Student: The target is the PTS transporter subunit EIIB from Agathobaculum. The site mixes charged side chains with hydrophobic ones and stretches of strand backbone. How can a nanobody cover such a surface without stripping water from polar groups and leaving them unpaired?

Target sequence: MQLSEAGVAGCAAAMLAAVGGRDNVLSIGSCMTRLRLCLRDSAAVDEAGLRAAGAAGVLRRADGEVHVVIGAGVHRLAREMEKLVQ

Starting nanobody: EVQLVESGGGLVQAGGSLRLFCAASGFTFSKSLMAWLRQAPGKRREWVADISPDGRIFYADSVKDRFTISRDNAKNTVSLQMNSLKPEDTAIYFCARFTPSDDDDSDYSGVNQPYWGQGTQVTVSS

Predicted complex (target, then binder):
Amino acid sequence: MQLSEAGVAGCAAAMLAAVGGRDNVLSIGSCMTRLRLCLRDSAAVDEAGLRAAGAAGVLRRADGEVHVVIGAGVHRLAREMEKLVQ
Amino acid sequence: EVQLVESGGGLVQAGGSLRLFCAASGFTFSKSLMAWLRQAPGKRREWVADISPDGRIFYADSVKDRFTISRDNAKNTVSLQMNSLKPEDTAIYFCARFTPSDDDDSDYSGVNQPYWGQGTQVTVSS
């Protein structure tokens, strides 16, 4: 997924809603092409909503992290999502 | 370097109590969200409770009203009082630090966010 800056802001809001909203998020990071999320309740993740917002996939890790496959622009997306959580 | 050292784990009978402690160093403790997570055998690590720098507290539904998280910014410690323990509370308990990503953070590995201790074992016998 490739994101313009204007599209990144709208995408960030949709992604945040799809992962249970700001009160569900403990941390937001990114690595290579993935968002790395630590969530209070990972069962609140709306996988269909993430895909509708532009995610290519969702990976649930044994260490409890949820990784959302984004592609190029993931670091900018992560920063926009952090602005919404602050 | 960031260090989180958990202690206070042990074996306890159902209905009993334990108090966990986490000694923290190597970061600005008073500005960090501190959390307890746990991992039972064969399960994914799950969040238990957290306390923000400004004192806002959240608990997982499964532990609400039984567990109490607290922090002491003067001693750089976070504690978890666990009452009315049940066998399903058996797990390794991890102290964790969460901070917002800095605006200039170029390293997105898990080393700084989140960061975990080595854990302390809590075993609740039936």

Tutor: We can compare each mutant with the reference, meaning the best design so far. Nothing here is measured: structures and binding outcomes alike are computed. Substitutions are always in the binder, and numbering runs sequentially along each chain, with no antibody scheme.

Student: What does D103→L do? In CDR3, D103 only grazes target R79.

Tutor: It is predicted to weaken binding, and the mutant has no reliable pose. So faint a contact explains little, though leucine may be a poor fit for a position left largely in water.

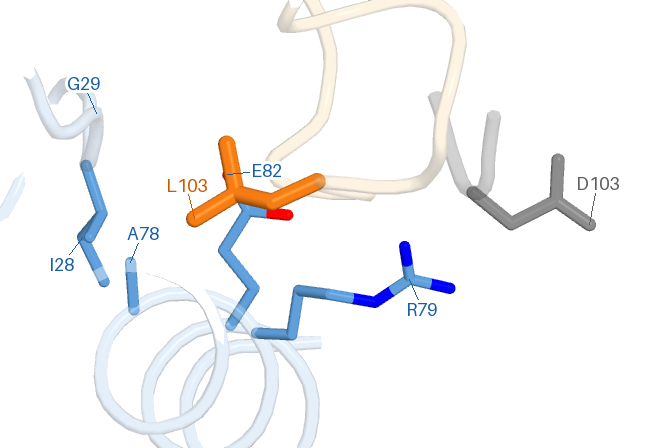
D103→L is overlaid on the reference pose, with the old side chain gray, the new one orange, and target I28, G29, A78, R79 and E82 blue. Here and below, any dashes link polar atoms that lie close in one sampled model; the text counts only contacts that most of the models share.

Student: And P114→N? This CDR3 proline rests against target C38.

Tutor: That mutant comes out behind in the prediction, with its placement uncertain. Proline restrains the backbone and offers a nonpolar ring to the cysteine, and losing either could matter.

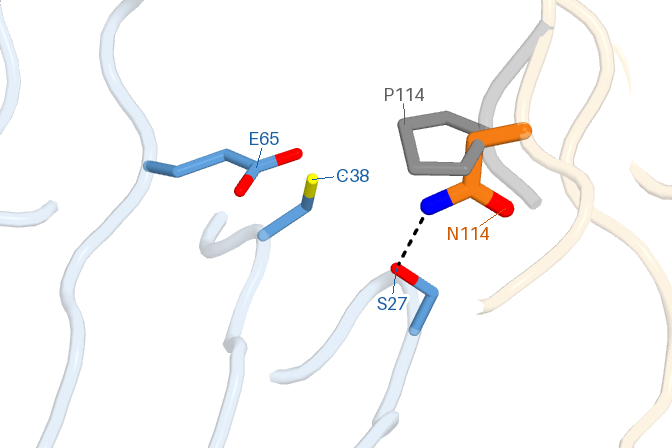
P114→N is shown with target S27, C38 and E65.

Student: What about D103→Y/G110→D? D103 has its light touch on target R79, while G110, also in CDR3, has no lasting contact.

Tutor: The predicted effect is negative. No dependable pose emerges, and the two substitutions cannot be judged separately.

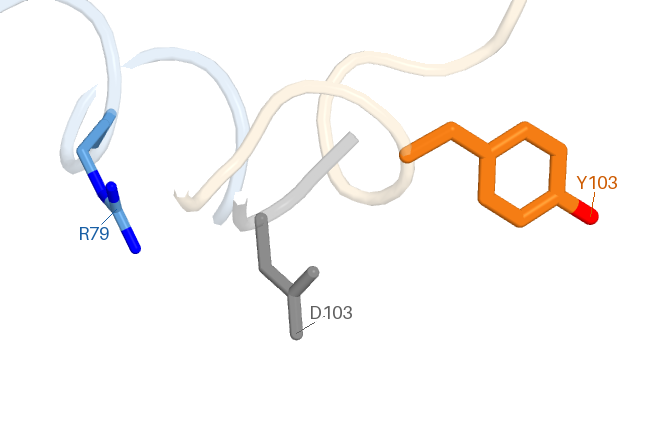
D103→Y is overlaid on the reference pose beside target R79.

Student: In CDR1, L33 just brushes target L26 and R40. How does L33→F fare?

Tutor: It is predicted to diminish binding. The complex is too uncertain to show new contacts, but a rigid ring may need more room than leucine does. The starting design remains the reference.

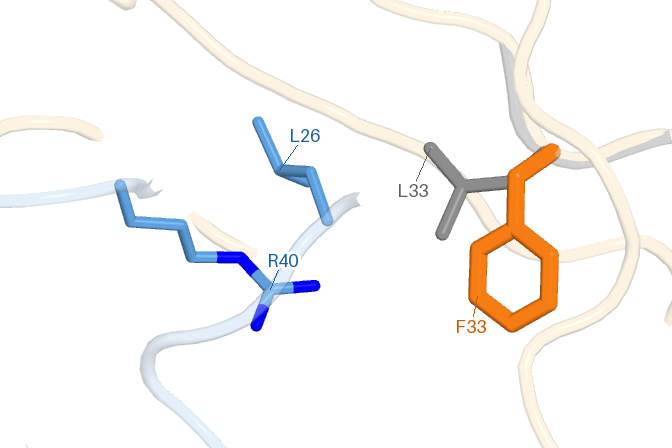
L33→F is superimposed on the reference pose near target L26 and R40.

Student: What happens with S101→F/D103→N? These CDR3 residues make only glancing contacts, S101 with target E82 and D103 with target R79.

Tutor: The pair is predicted to boost binding greatly and becomes the reference. F101 lies against target V25, L26, S27, I28, V85 and Q86, and its backbone hydrogen-bonds to that glutamine. N103 has no steady partner. Burial of the aromatic ring is a plausible cause, although this mutant alone cannot divide the credit.

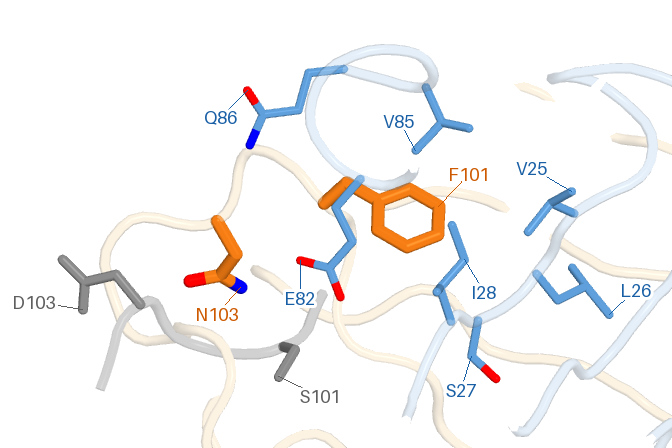
S101→F/D103→N is shown with target V25, L26, S27, I28, E82, V85 and Q86, the old binder overlaid on the new pose.

Student: Then what of F101→G, at the residue now spanning those target side chains?

Tutor: It comes out behind in the prediction. G101 makes only a backbone hydrogen bond to target E82. Binder N103 gains contact with target R79, but binder Q39 loses its hydrogen bond to the backbone of target A62, and binder R44 leaves target R61. This suggests that the ring contributes, though glycine may also loosen the loop. F101 stays.

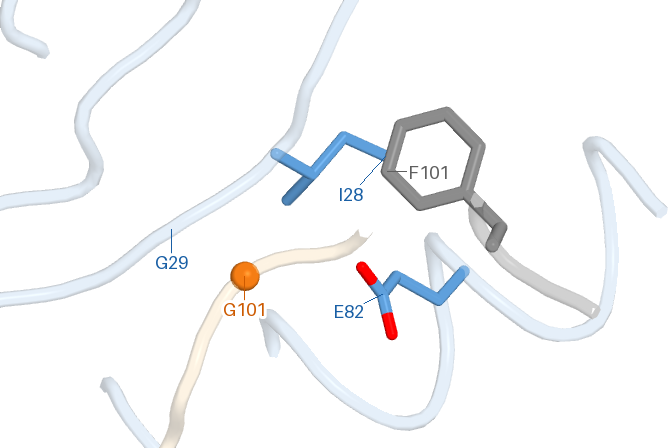
F101→G is shown with target I28, G29 and E82, the old binder overlaid on the new pose.

Student: In CDR2, D50 forms a salt bridge with target R40, and F58 leans on the same arginine. What does D50→Y/F58→D do?

Tutor: It is predicted to be severely damaging, leaving no trustworthy pose. Arginine pairs well with a carboxylate at its edge and an aromatic ring along its face. Exchanging the places of acid and ring probably spoils the fit, though either substitution could be responsible.

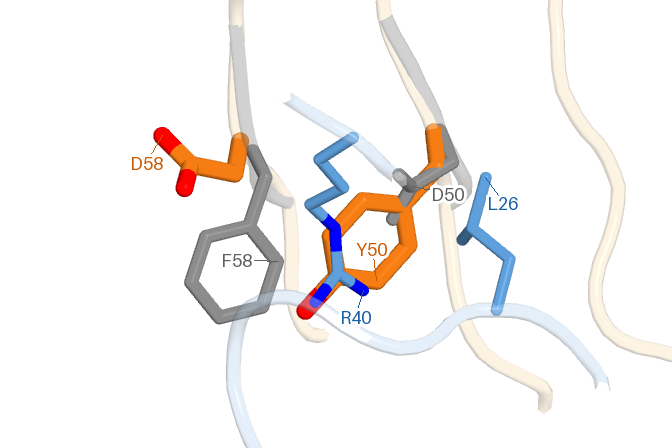
D50→Y/F58→D is overlaid on the reference pose with target L26 and R40.

Student: How about F98→Y/F101→Y? In CDR3, F98 covers target L26, S27 and C38, while F101 meets target V25 through I28, V85 and Q86.

Tutor: The predicted effect is strongly negative, and the binder cannot be placed with confidence. Each ring gains only a hydroxyl, so I infer that at least one sits where an extra polar group is crowded or lacks a partner. Which one is unresolved.

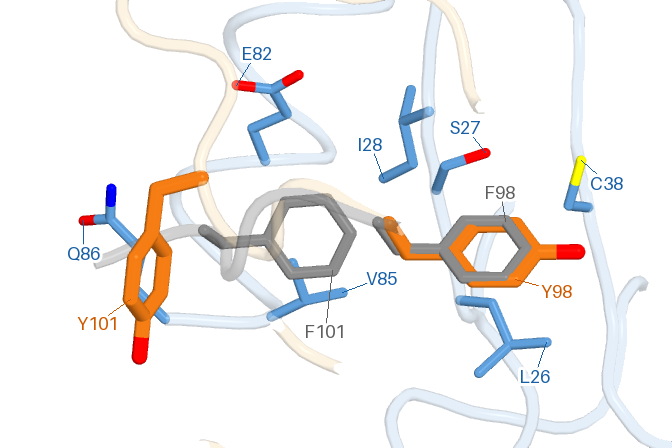
F98→Y/F101→Y is overlaid on the reference pose with target L26, S27, I28, C38, E82, V85 and Q86.

Student: And L33→Q/P114→K? In this reference, L33 sits against target L26 and P114 against target C38.

Tutor: Together they are predicted to weaken binding. The pose shifts, and Q33 only skims target L26 and R40. K114 touches target C38 and forms a salt bridge with target E65, but also approaches the positive target R36. Binder Y108 and N112 gain contacts with target H75 and I28, respectively, while binder Q39 loses its bond to target A62. Repulsion and lost nonpolar contact may outweigh the gains.

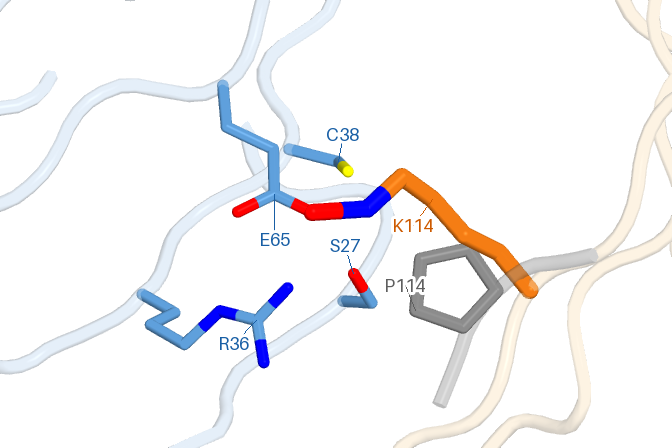
P114→K is shown with target S27, R36, C38 and E65.

Student: D102 in CDR3 scarcely reaches target Q86. What does D102→Y do?

Tutor: It comes out ahead in the prediction and is carried forward. Y102 lies along target I28 and G29 and makes backbone-to-backbone hydrogen bonds with target I28 and S30. Binder P100 also pairs with the backbone of target I28. The loop seems to settle along the target strand, perhaps because tyrosine is easier to bury there than a charged aspartate. Elsewhere, binder D50 and F58 pick up target L26 and D23, while binder Q39, R44 and W47 lose target A62, R61 and L26, respectively.

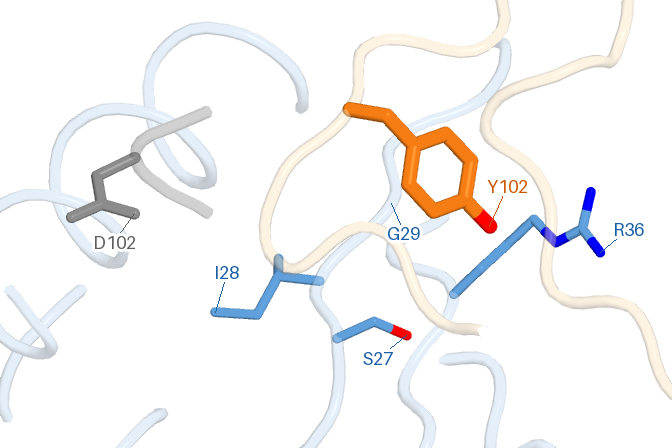
D102→Y is shown with target S27, I28, G29 and R36, the old binder overlaid on the new pose.

Student: What about D50→S? D50 now touches target L26 as well as pairing with target R40.

Tutor: This is predicted to diminish binding sharply, and no credible pose remains. Serine is short and neutral, so loss of the salt bridge is the likely cause.

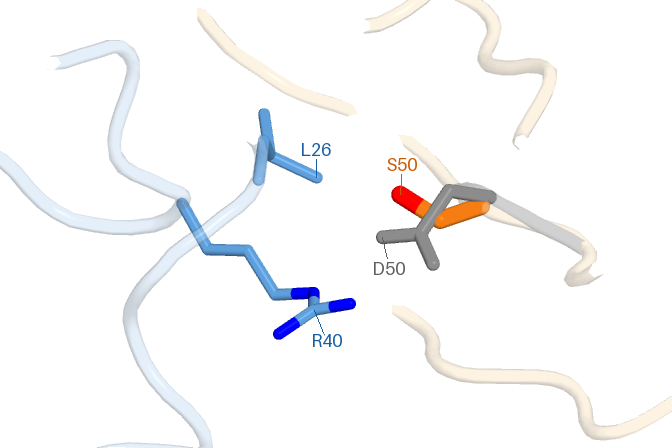
D50→S is superimposed on the reference pose near target L26 and R40.

Student: D104 in CDR3 has a salt bridge with target R36, contacts target C31 and pairs its backbone with that of target S30. How does D104→L fare?

Tutor: It is predicted to strengthen binding, giving a new reference. L104 gives up the salt bridge but keeps the other two interactions. Binder T99 gains a backbone hydrogen bond to target S27, F101 trades target V85 for target A78 and R79, and binder F58 leaves target D23. Leucine may suit the neighboring cysteine better, and the salt bridge may have done little to repay the cost of taking its charges out of water.

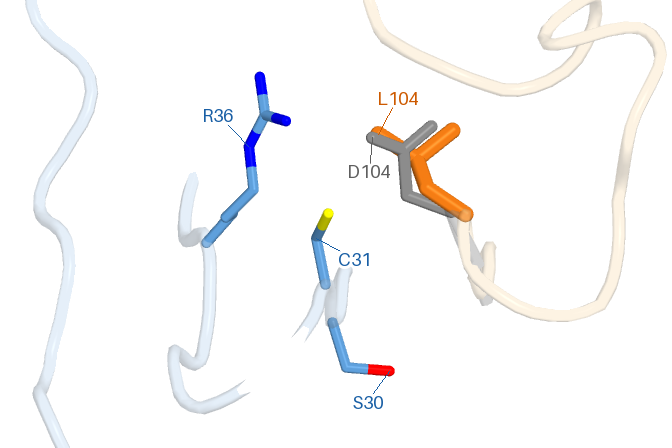
D104→L is shown with target S30, C31 and R36.

Student: And D50→E, at the aspartate that meets target L26 and R40?

Tutor: That mutant falls far behind in the prediction, without a settled pose. Glutamate keeps the charge but adds a methylene, which suggests that reach and geometry matter here as well as charge.

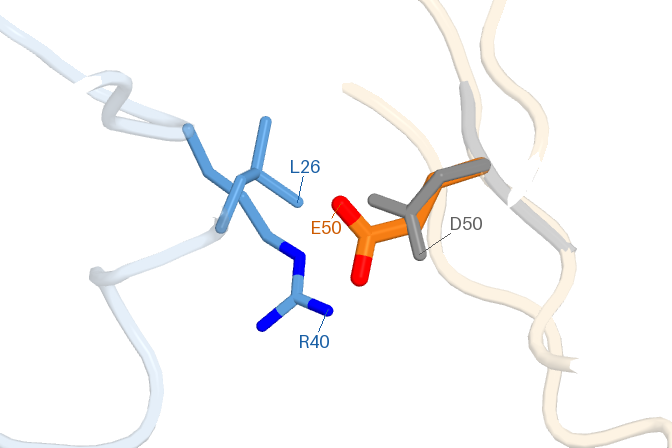
D50→E is overlaid on the reference pose with target L26 and R40.

Student: F58 still lies against target R40. What does F58→W do?

Tutor: The predicted effect is large and negative. There is no reliable structure to inspect. Tryptophan generally stacks well with arginine, so its greater bulk may be the difficulty in this space.

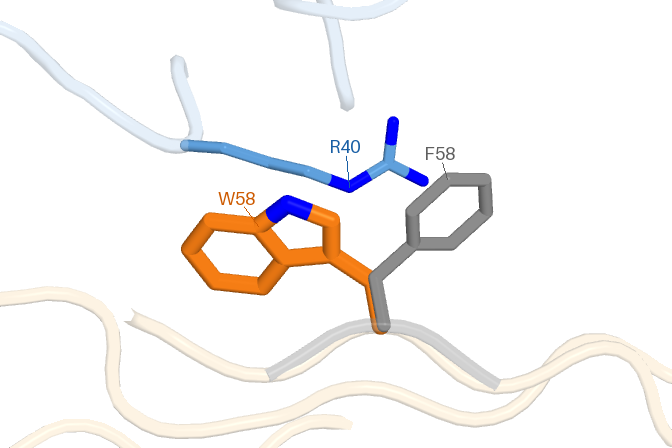
F58→W is superimposed on the reference pose beside target R40.

Student: What of D50→K, again replacing the acid next to target L26 and R40?

Tutor: It is predicted to be highly damaging, with no convincing placement. Lysine is longer and would put a positive charge by the arginine. All the replacements at this position are consistent with a need for a short acid.

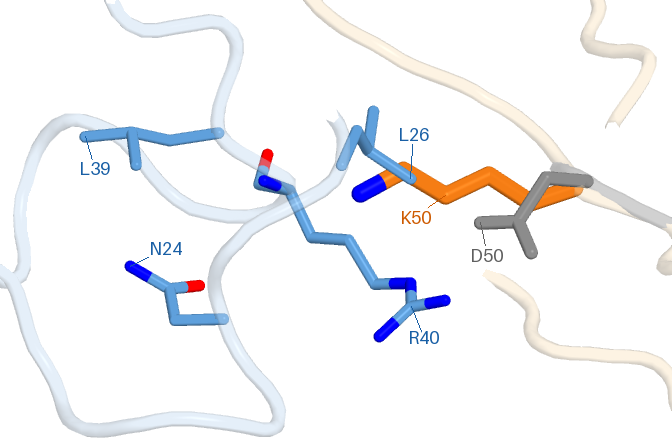
D50→K is overlaid on the reference pose with target N24, L26, L39 and R40.

Student: D105 in CDR3 contacts target C31 and H75, and hydrogen-bonds to that histidine and to the backbone of target M32. How about D105→E?

Tutor: It is predicted to be tolerated, with binding about unchanged, so the reference keeps D105. E105 preserves those interactions and adds packing against target M32. This spot apparently has room for a longer acid.

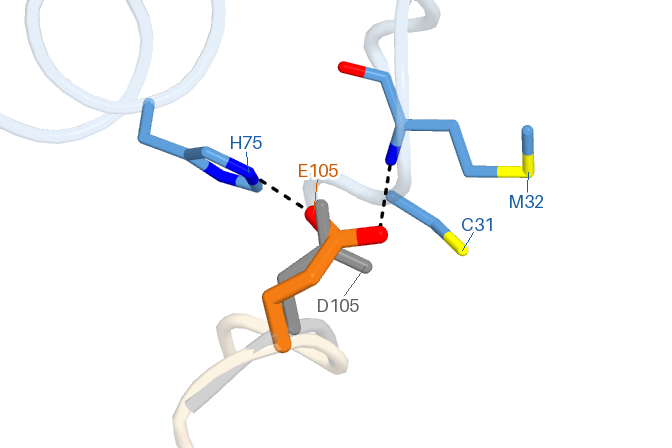
D105→E is shown with target C31, M32 and H75.

Student: And F101→S? The ring now sits among target I28, A78, R79 and E82.

Tutor: It is predicted to weaken binding greatly. Of those partners, S101 keeps only target E82. New contacts from binder W47 to target L26 and binder W116 to target C38 do not compensate. Since this restores the original serine while leaving N103 in place, it isolates the value of phenylalanine in this reference, probably as a nonpolar bridge between the target's strand and helix.

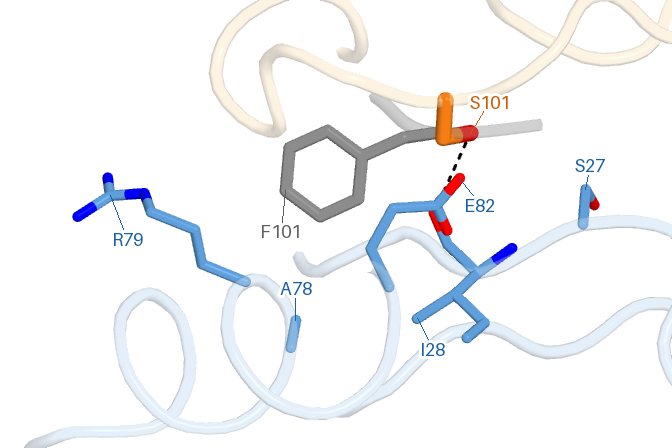
F101→S is shown with target S27, I28, A78, R79 and E82.

Student: Which design is best overall?

Tutor: The one carrying S101→F/D102→Y/D103→N/D104→L. It comes out far ahead of the start in the prediction, and its interface is modelled with confidence.

Final sequence: EVQLVESGGGLVQAGGSLRLFCAASGFTFSKSLMAWLRQAPGKRREWVADISPDGRIFYADSVKDRFTISRDNAKNTVSLQMNSLKPEDTAIYFCARFTPFYNLDSDYSGVNQPYWGQGTQVTVSS

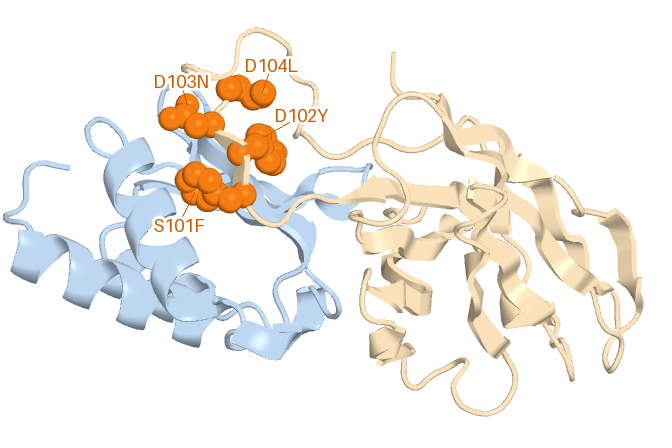
The whole final complex has the target in pale blue and the binder in pale orange, with side chains that differ from the start as orange spheres.

Student: So what does this target want from a binder?

Tutor: The predictions favor a CDR3 that pairs its backbone with target I28 and S30, with phenylalanine at binder position 101, tyrosine at 102 and leucine at 104. Binder N103 ends up hydrogen-bonded to target H75, though its own contribution is not isolated, and either acid serves at 105. They also favor a close fit around target R40, with aspartate at binder position 50 and phenylalanine at 58, alongside framework W47. Binder L33, F98 and P114 supply nonpolar cover for the patch around target L26 and C38, while framework R44 and R45 meet the turn around target A62.

The changes to avoid, by these predictions, are altering the length or charge of binder D50, enlarging L33 or F58, shrinking F101, putting leucine at 103, replacing P114 with a polar residue, and adding hydroxyls to F98 and F101 together.